How does a small helical protein hold on to a surface where greasy and aromatic side chains lie among charges and exposed backbone? It has to cover the nonpolar parts without leaving the polar groups short of partners. Here the surface belongs to a JA2L-like NAC domain-containing protein from Salvia, and the binder is an 80-residue minibinder. All structures are computed, and every change in binding reflects a model's judgment of the interface rather than a measurement.

The target's sequence is: MDELPPGRVFNPSDEEIIREYLTRKNNEEGFHTNMIHTVNFYDFDPDYLSGIHGASGNGVWYFFTKRKRSNRPITVVDRRAGNGDWKVVDVVKDIMHDGRRIGARSSFAYFTGPYRKTVRTDWMMREFTAPEIEVRFDDWVVCKMYEYKSISKRGNCSSIPDVVNEAGSSRKRNHDGEEKDGKAQHKRRVNSATATATASAR

The starting binder is: SEEERRRENEEQYEVLKDFQQEVMEELKELEERGEGDSEEGEEAREFILNLFDALLEVLMKMGNTEDKKKIKAEQKAFRQ

Structure prediction before any mutation:
Amino acid sequence: MDELPPGRVFNPSDEEIIREYLTRKNNEEGFHTNMIHTVNFYDFDPDYLSGIHGASGNGVWYFFTKRKRSNRPITVVDRRAGNGDWKVVDVVKDIMHDGRRIGARSSFAYFTGPYRKTVRTDWMMREFTAPEIEVRFDDWVVCKMYEYKSISKRGNCSSIPDVVNEAGSSRKRNHDGEEKDGKAQHKRRVNSATATATASAR
Amino acid sequence: SEEERRRENEEQYEVLKDFQQEVMEELKELEERGEGDSEEGEEAREFILNLFDALLEVLMKMGNTEDKKKIKAEQKAFRQ
């Protein structure tokens, strides 16, 4: 998993994130990969992290980090980061392999702004954990960070796959799997599609 | 305290509901472009379905029977 074919982006499935990266990070001293950065993820704004780390070529960033304890009554993990807060936006998903639960995925959106007027930004994050009954703060987790933008502007994944469009496709290939060379549907693969400002206004 | 727990649950509910409405709007745009049956449309539907489950979980923690019935009705209508 250290190298990718030319023209391929690093886009592991949920299973691969847990099996090939997270489990090894937690269990193998000296495990190292260039594909996932080790940072104090919850110390920084996502804008800062995206500015100093290279995306995987599809506007997706992957980080190893450790979770912080919270003093709030229901929220066990403190996910405040920089000037904002990562808030849950989906159910926790069990990740299965061969009928066994191998971990979990939680989904968050980043909120920023004054105490009484926080707003949701375009930043999204999925946090992957080992199997646990209660939070194990000594364990590593993987944070998959990306921007949620208009789905219609990124429906073609030929050259620049949209992470949002592929979030559900980590369980399967996207519609672009019909063309192997990644150039078959160039009409929708215009690289400028990442500048779809009209959707980001929402 | 009980007030803090209620406030946290209410904030979580609003976050989930607002996000679901945004994904529903994205699905509507896809449908208007004739792309509702695309892979992107199917993924949006999966997100929306998952968000119904998340909303119901929060409402159960809040003990909010009235909104739970409303969300279940919306969920049923969406599946059809």
């Amino acid at each position: 998993m250290d190298e990718l074919p030319p023209g391929r982006v690093f886009n592991p499935s949920d299973e691969e994130i847990i099996r090939e990266y997270l489990t090894r990070k937690n269990n193998e001293e000296g495990f190292h990969t260039n594909m996932i950065h080790t940072v104090n993820f919850y110390d920084f704004d996502p804008d800062y992290l995206s500015g100093i780390h290279g995306a995987s070529g599809n506007g997706v960033w992957y980080f190893f980090t450790k979770r912080k304890r919270s003093n709030r009554p229901i929220t066990v993990v403190d996910r405040r980061a920089g000037n904002g807060d990562w808030k849950v936006v989906d159910v926790v998903k069990d990740i299965m392999h061969d009928g066994r639960r191998i971990g979990a995925r939680s989904s968050f959106a980043y909120f920023t702004g004054p105490y009484r007027k926080t707003v949701r930004t375009d930043w999204m994050m999925r946090e992957f954990t080992a199997p646990e009954i209660e939070v194990r703060f000594d364990d590593w987790v993987v944070c998959k960070m990306y921007e949620y933008k208009s789905i219609s502007k990124r429906g073609n994944c030929s050259s620049i796959p949209d992470v949002v469009n592929e979030a559900g496709s980590s369980r399967k290939r996207n519609h672009d799997g019909e063309e192997k060379d990644g150039k078959a549907q160039h009409k929708r693969r215009v690289n400028s599609a990442t500048a779809t400002a009209t959707a980001s206004a929402r | 305290s009980e007030e803090e727990r209620r406030r946290e649950n209410e904030e979580q509910y609003e976050v989930l509901k607002d996000f679901q409405q945004e994904v529903m709007e994205e699905l509507k745009e896809l449908e208007e472009r004739g792309e509702g049956d695309s892979e992107e449309g199917e993924e949006a539907r999966e997100f929306i379905l998952n968000l119904f489950d998340a909303l119901l979980e929060v409402l159960m923690k809040m003990g909010n029977t009235e909104d739970k019935k409303k969300i279940k009705a919306e969920q049923k209508a969406f599946r059809q």

Each variant mutates the binder and is compared with the baseline, the best design up to that point.

What does E8A+E29I do? In the binder's first helix, Glu8 lies against the target's Arg72, Pro73 and Ile74 and hydrogen-bonds to Thr75 and the loop's backbone, while Glu29 only grazes Ser152. The variant comes out level in the prediction, so the baseline stays. Ala8 gives up the hydrogen bonds, while Ile29 settles against the target's Ile151 and Ser152, so a loss and a gain may cancel.

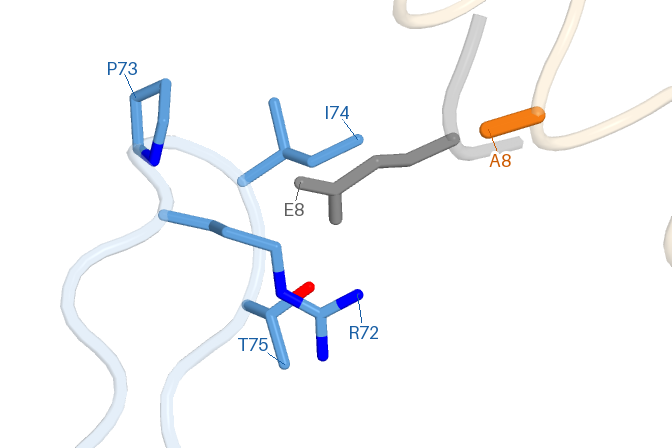
E8A beside the target's Arg72 to Thr75, with the old side chain gray, the new one orange and target residues blue. The close-ups each come from a single predicted structure, whose polar contacts are dashed; the text goes by what most predictions agree on, which may be fewer bonds.

What if E22W replaces a charge with an aromatic ring? Glu22, in the first helix, forms a salt bridge with the target's Arg120. This variant comes out ahead in the prediction and becomes the baseline. Trp22 lies against Arg120 and Tyr148, probably because a broad ring suits both an arginine's flat face and a tyrosine. As the pose shifts, the binder's Asp18 takes over the salt bridge and its Phe47 reaches the target's Asp90 and Ile160.

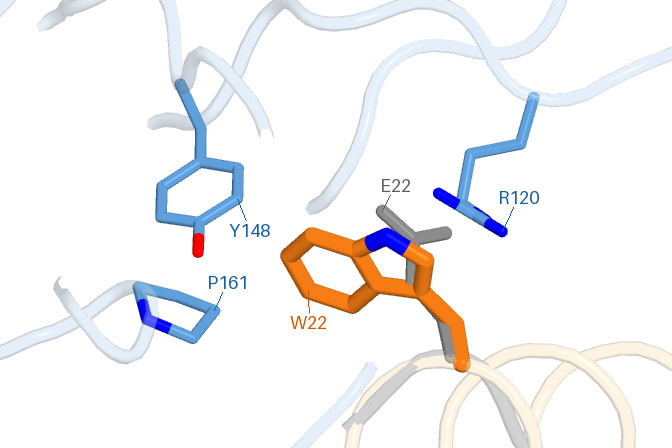
E22W with the target's Arg120, Tyr148 and Pro161.

How does the second helix take A44W+N50Y? Ala44 touches the target's Ile160, and Asn50 its Val91. The pair falls far behind in the prediction and is dropped. The model cannot place the binder with confidence; crowding is plausible, but neither mutation can be singled out.

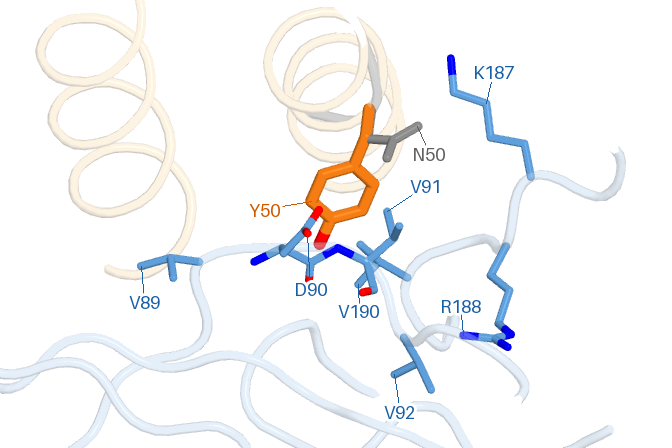
N50Y overlaid on the baseline's pose, near the target's Val89 to Val92.

What comes of N9L+D53E? Asn9, in the first helix, brushes the target's Ile74, and Asp53, in the second, has no stable partner. The prediction puts this variant ahead, and both mutations carry forward. Leu9 now rests on Ile74, while Glu53 just reaches the target's Val190. The match of two greasy side chains is the likelier cause, though it is not tested alone.

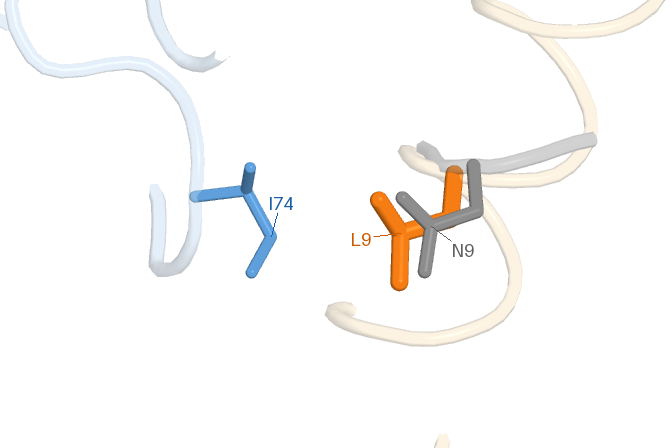
N9L beside the target's Ile74.

Can F19R+W22E stand in for two aromatics? Phe19 covers the target's Val89, Arg120 and Met124, and Trp22 covers Arg120 and Tyr148. The variant comes out far behind in the prediction and is discarded. No reliable pose emerges, presumably because charges make poor cover for this largely nonpolar patch.

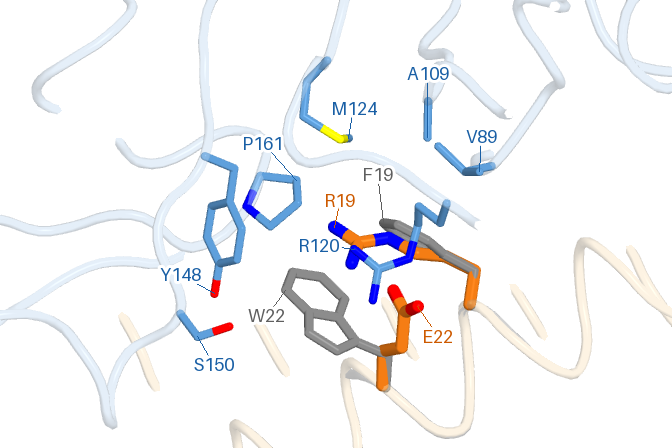
F19R+W22E overlaid on the baseline's pose, with the target's Val89, Arg120, Met124 and Tyr148.

What happens when L16A+E29D shortens two side chains of the first helix? Leu16 sits on the target's Val89, and Glu29 now lies against Ile151 and Ser152. In the prediction the pair lands behind, leaving the baseline unchanged. Ala16 loses contact and Asp29 only skims Ser152. The shifted pose also breaks the hydrogen bond from the binder's Glu26 to Tyr148 and brings its Glu11 near the target's like-charged Asp85. Lost reach at either position could be responsible.

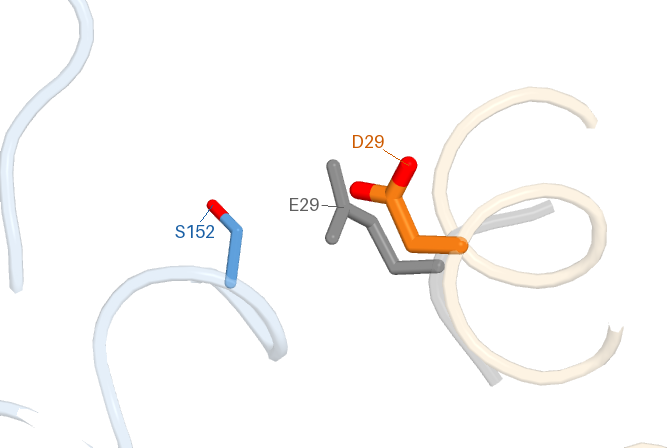
E29D beside the target's Ser152.

Does E26D, a shorter acid, make a difference? Glu26, in the first helix, hydrogen-bonds to the target's Tyr148 and the backbone of Ile151, and lies against Ser150 and Ile151. The prediction is essentially unchanged, and Glu26 stays. Asp26 keeps Tyr148 and Ser150, which may be enough here, although both it and the binder's Arg33 lose their bonds to Ile151.

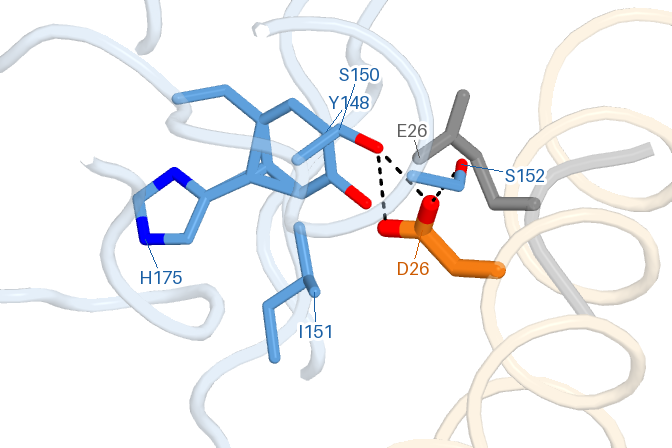
E26D with the target's Tyr148, Ser150, Ile151 and Ser152.

How does A44F+E57Q fare in the second helix? Ala44 by now has no lasting contact, and Glu57 touches the target's Val190. Together they come out ahead in the prediction and enter the baseline. Phe44 lightly touches the target's Tyr148 and Ile151, Gln57 lets go of Val190, and the binder's Glu26 now also leans on Tyr148. The ring may help seat that region, but the removed charge could also contribute.

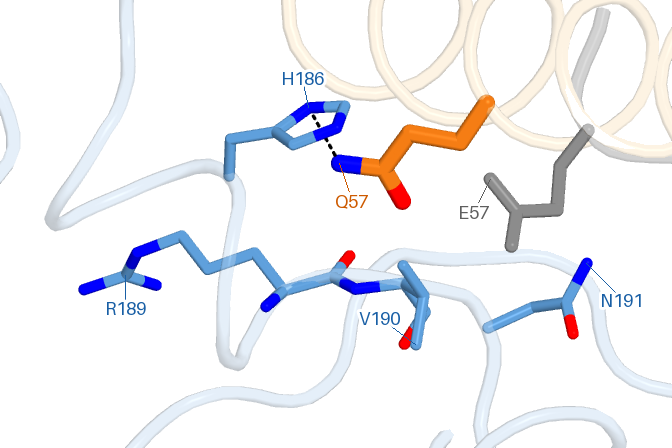
E57Q near the target's His186, Arg189, Val190 and Asn191.

What about F19R+K61N? Phe19 still covers the target's Val89, Arg120 and Met124, whereas Lys61, in the second helix, has no regular partner. The variant trails far behind in the prediction and is not kept. Again the binder finds no convincing pose. F19R is common to both such variants, which suggests that a positive charge fits badly between nonpolar residues and Arg120.

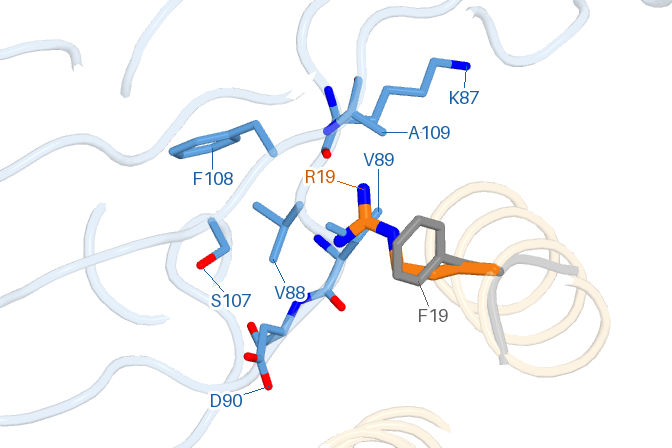
F19R overlaid on the baseline's pose, near the target's Lys87, Val89 and Ala109.

What does W22E do on its own? Trp22 lies against the target's Arg120 and Tyr148. The reversal comes out behind in the prediction, so tryptophan remains. Glu22 regains its salt bridge with Arg120 and touches Val190, but no longer covers Tyr148. The ring appears to be worth more than the exposed ion pair.

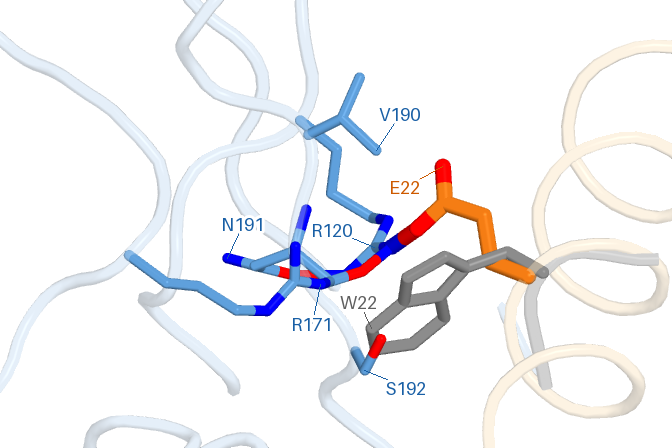
W22E with the target's Arg120, Arg171 and Val190.

Does M60E+Q75Y matter? The binder's Met60, in the second helix, and Gln75, in the third, make no consistent contact with the target. The variant draws level in the prediction and is set aside. Neither new side chain engages the target, which probably explains the tie.

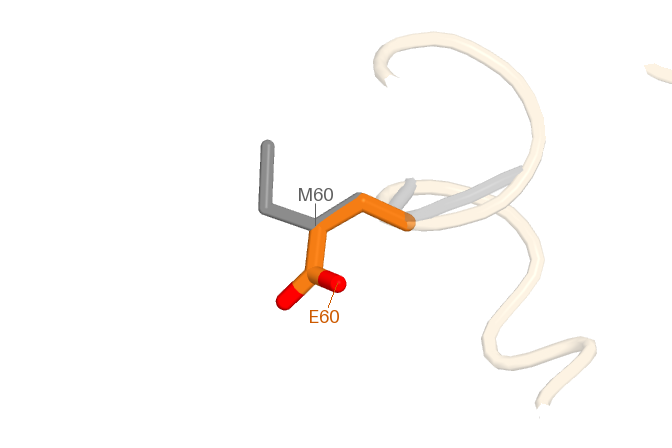
M60E, with no target residue close enough to draw.

And E26D+V58I? Glu26 hydrogen-bonds to the target's Tyr148 and Ile151 backbone and lies against both residues and Ser150; Val58, in the second helix, is off the interface. The prediction places the pair behind, and the baseline holds. Asp26 keeps the hydrogen bonds but stops leaning on Tyr148, while Ile58 makes no steady contact. Since E26D alone was neutral earlier, the cost could come from the newer baseline's fit or from V58I.

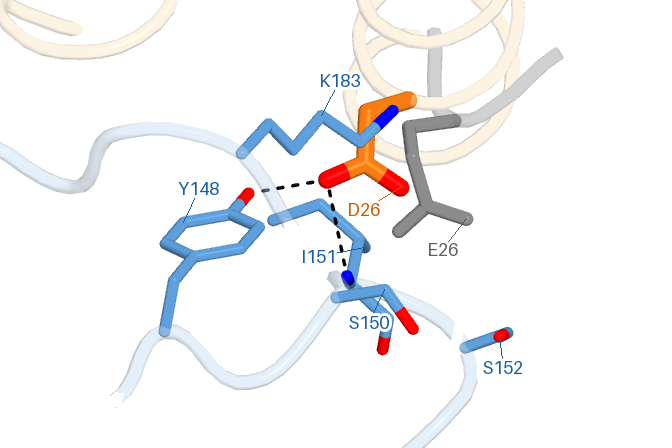
E26D with the target's Tyr148, Ser150, Ile151 and Lys183.

What follows from L16K? Leu16 rests on the target's Val89. This single mutation comes out far behind in the prediction and is rejected. The model settles on no trustworthy pose, likely because lysine brings a charge to a spot that calls for nonpolar cover.

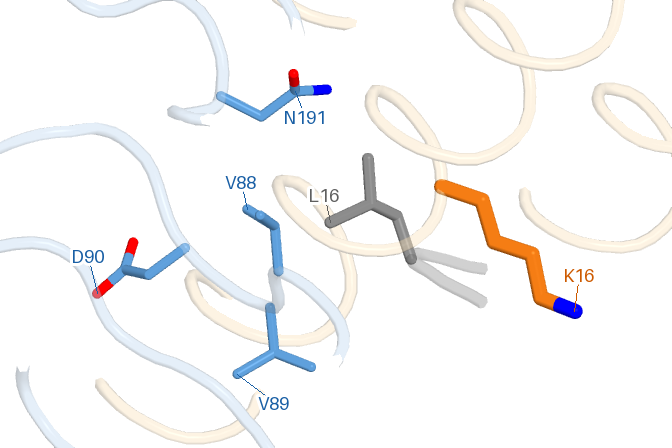
L16K overlaid on the baseline's pose, beside the target's Val88, Val89 and Asp90.

How does the first helix respond to V15M+W22G? Val15 touches the target's Lys87 and Phe111, and Trp22 its Arg120 and Tyr148. Far behind is where the prediction leaves this variant, so neither mutation is kept. Met15 retains its partners, but Gly22 has none, and the binder's Glu26 loses Tyr148 despite some new contacts from the second helix. Glycine is the likelier culprit, since it removes the ring and tends to loosen a helix.

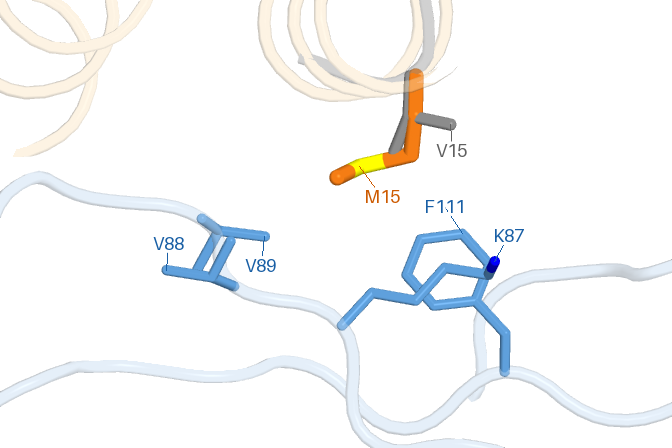
V15M with the target's Lys87, Val89 and Phe111.

Is the complex sensitive to K76E? The binder's Lys76, in the third helix, has no steady partner on the target. The variant is neither ahead nor behind in the prediction, and lysine stays. Glu76 finds no partner either, so the charge here seems unimportant.

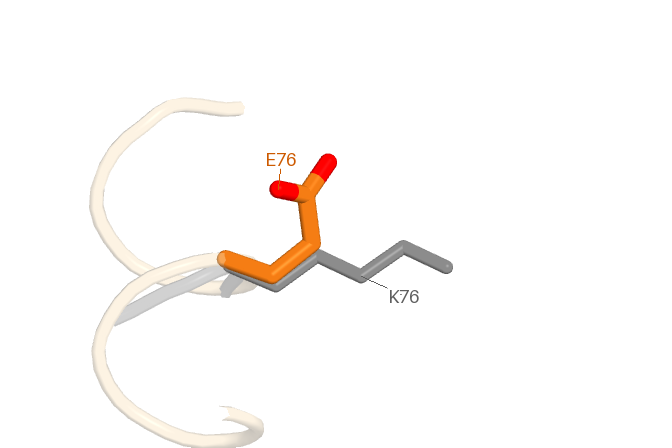
K76E, with no target residue close enough to draw.

What does E39W+F44V change in the second helix? Glu39 makes no stable contact, and Phe44 lightly touches the target's Tyr148 and Ile151. The pair slips behind in the prediction and is left out. Trp39 only grazes the target's Val164, and Val44 brushes Ile151 but misses Tyr148. That fits a role for the ring at 44 without proving one.

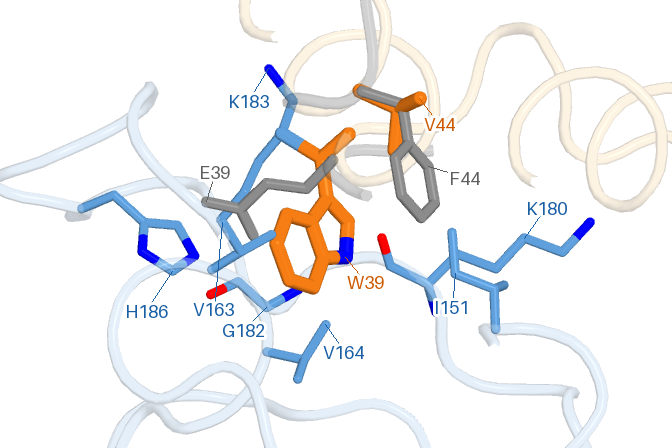
E39W+F44V near the target's Ile151, Val163 and Val164.

What does a ring do at L56F? Leu56, in the second helix, has no lasting contact with the target. The prediction shows no real change, and leucine is retained. Phe56 also stays off the interface, where its bulk apparently adds nothing.

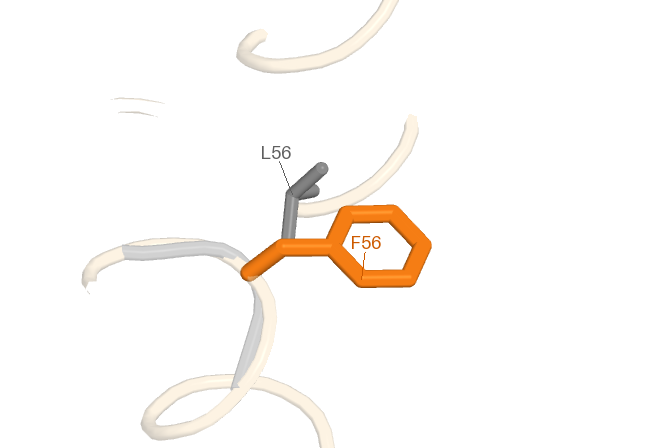
L56F, with no target residue close enough to draw.

The best design overall carries N9L+E22W+A44F+D53E+E57Q. It comes out far ahead of the start in the prediction, with a confidently modelled interface.

Its sequence is: SEEERRRELEEQYEVLKDFQQWVMEELKELEERGEGDSEEGEEFREFILNLFEALLQVLMKMGNTEDKKKIKAEQKAFRQ

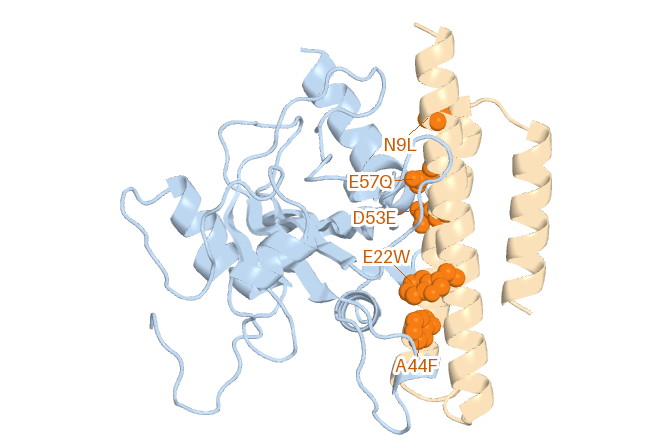
The final complex, with the target pale blue, the binder pale orange and the side chains that differ from the start as orange spheres.

So what does this target want from a binder? The predictions favor a first helix with a nonpolar middle: Leu16 on the target's Val89, Phe19 over Val89, Arg120 and Met124, and Trp22 against Arg120 and Tyr148, with Val15 alongside on Lys87 and Phe111. At one end, the binder's Leu9 covers Ile74 and its Glu8 hydrogen-bonds to that loop, though those bonds may be replaceable. At the other, an acid at 26, preferably glutamate, bonds to Tyr148 and the Ile151 backbone, while the long side chains of Glu29 and Arg33 reach Ile151. The second helix adds a salt bridge from Glu40 to the target's Arg154 and, more tentatively, benefits from phenylalanine at 44.

The predictions argue against a positive charge at binder position 16 or 19, losing the ring at 22, and pairing large aromatics at 44 and 50. Mutations at 56, 60, 75 and 76, away from the interface, make little predicted difference.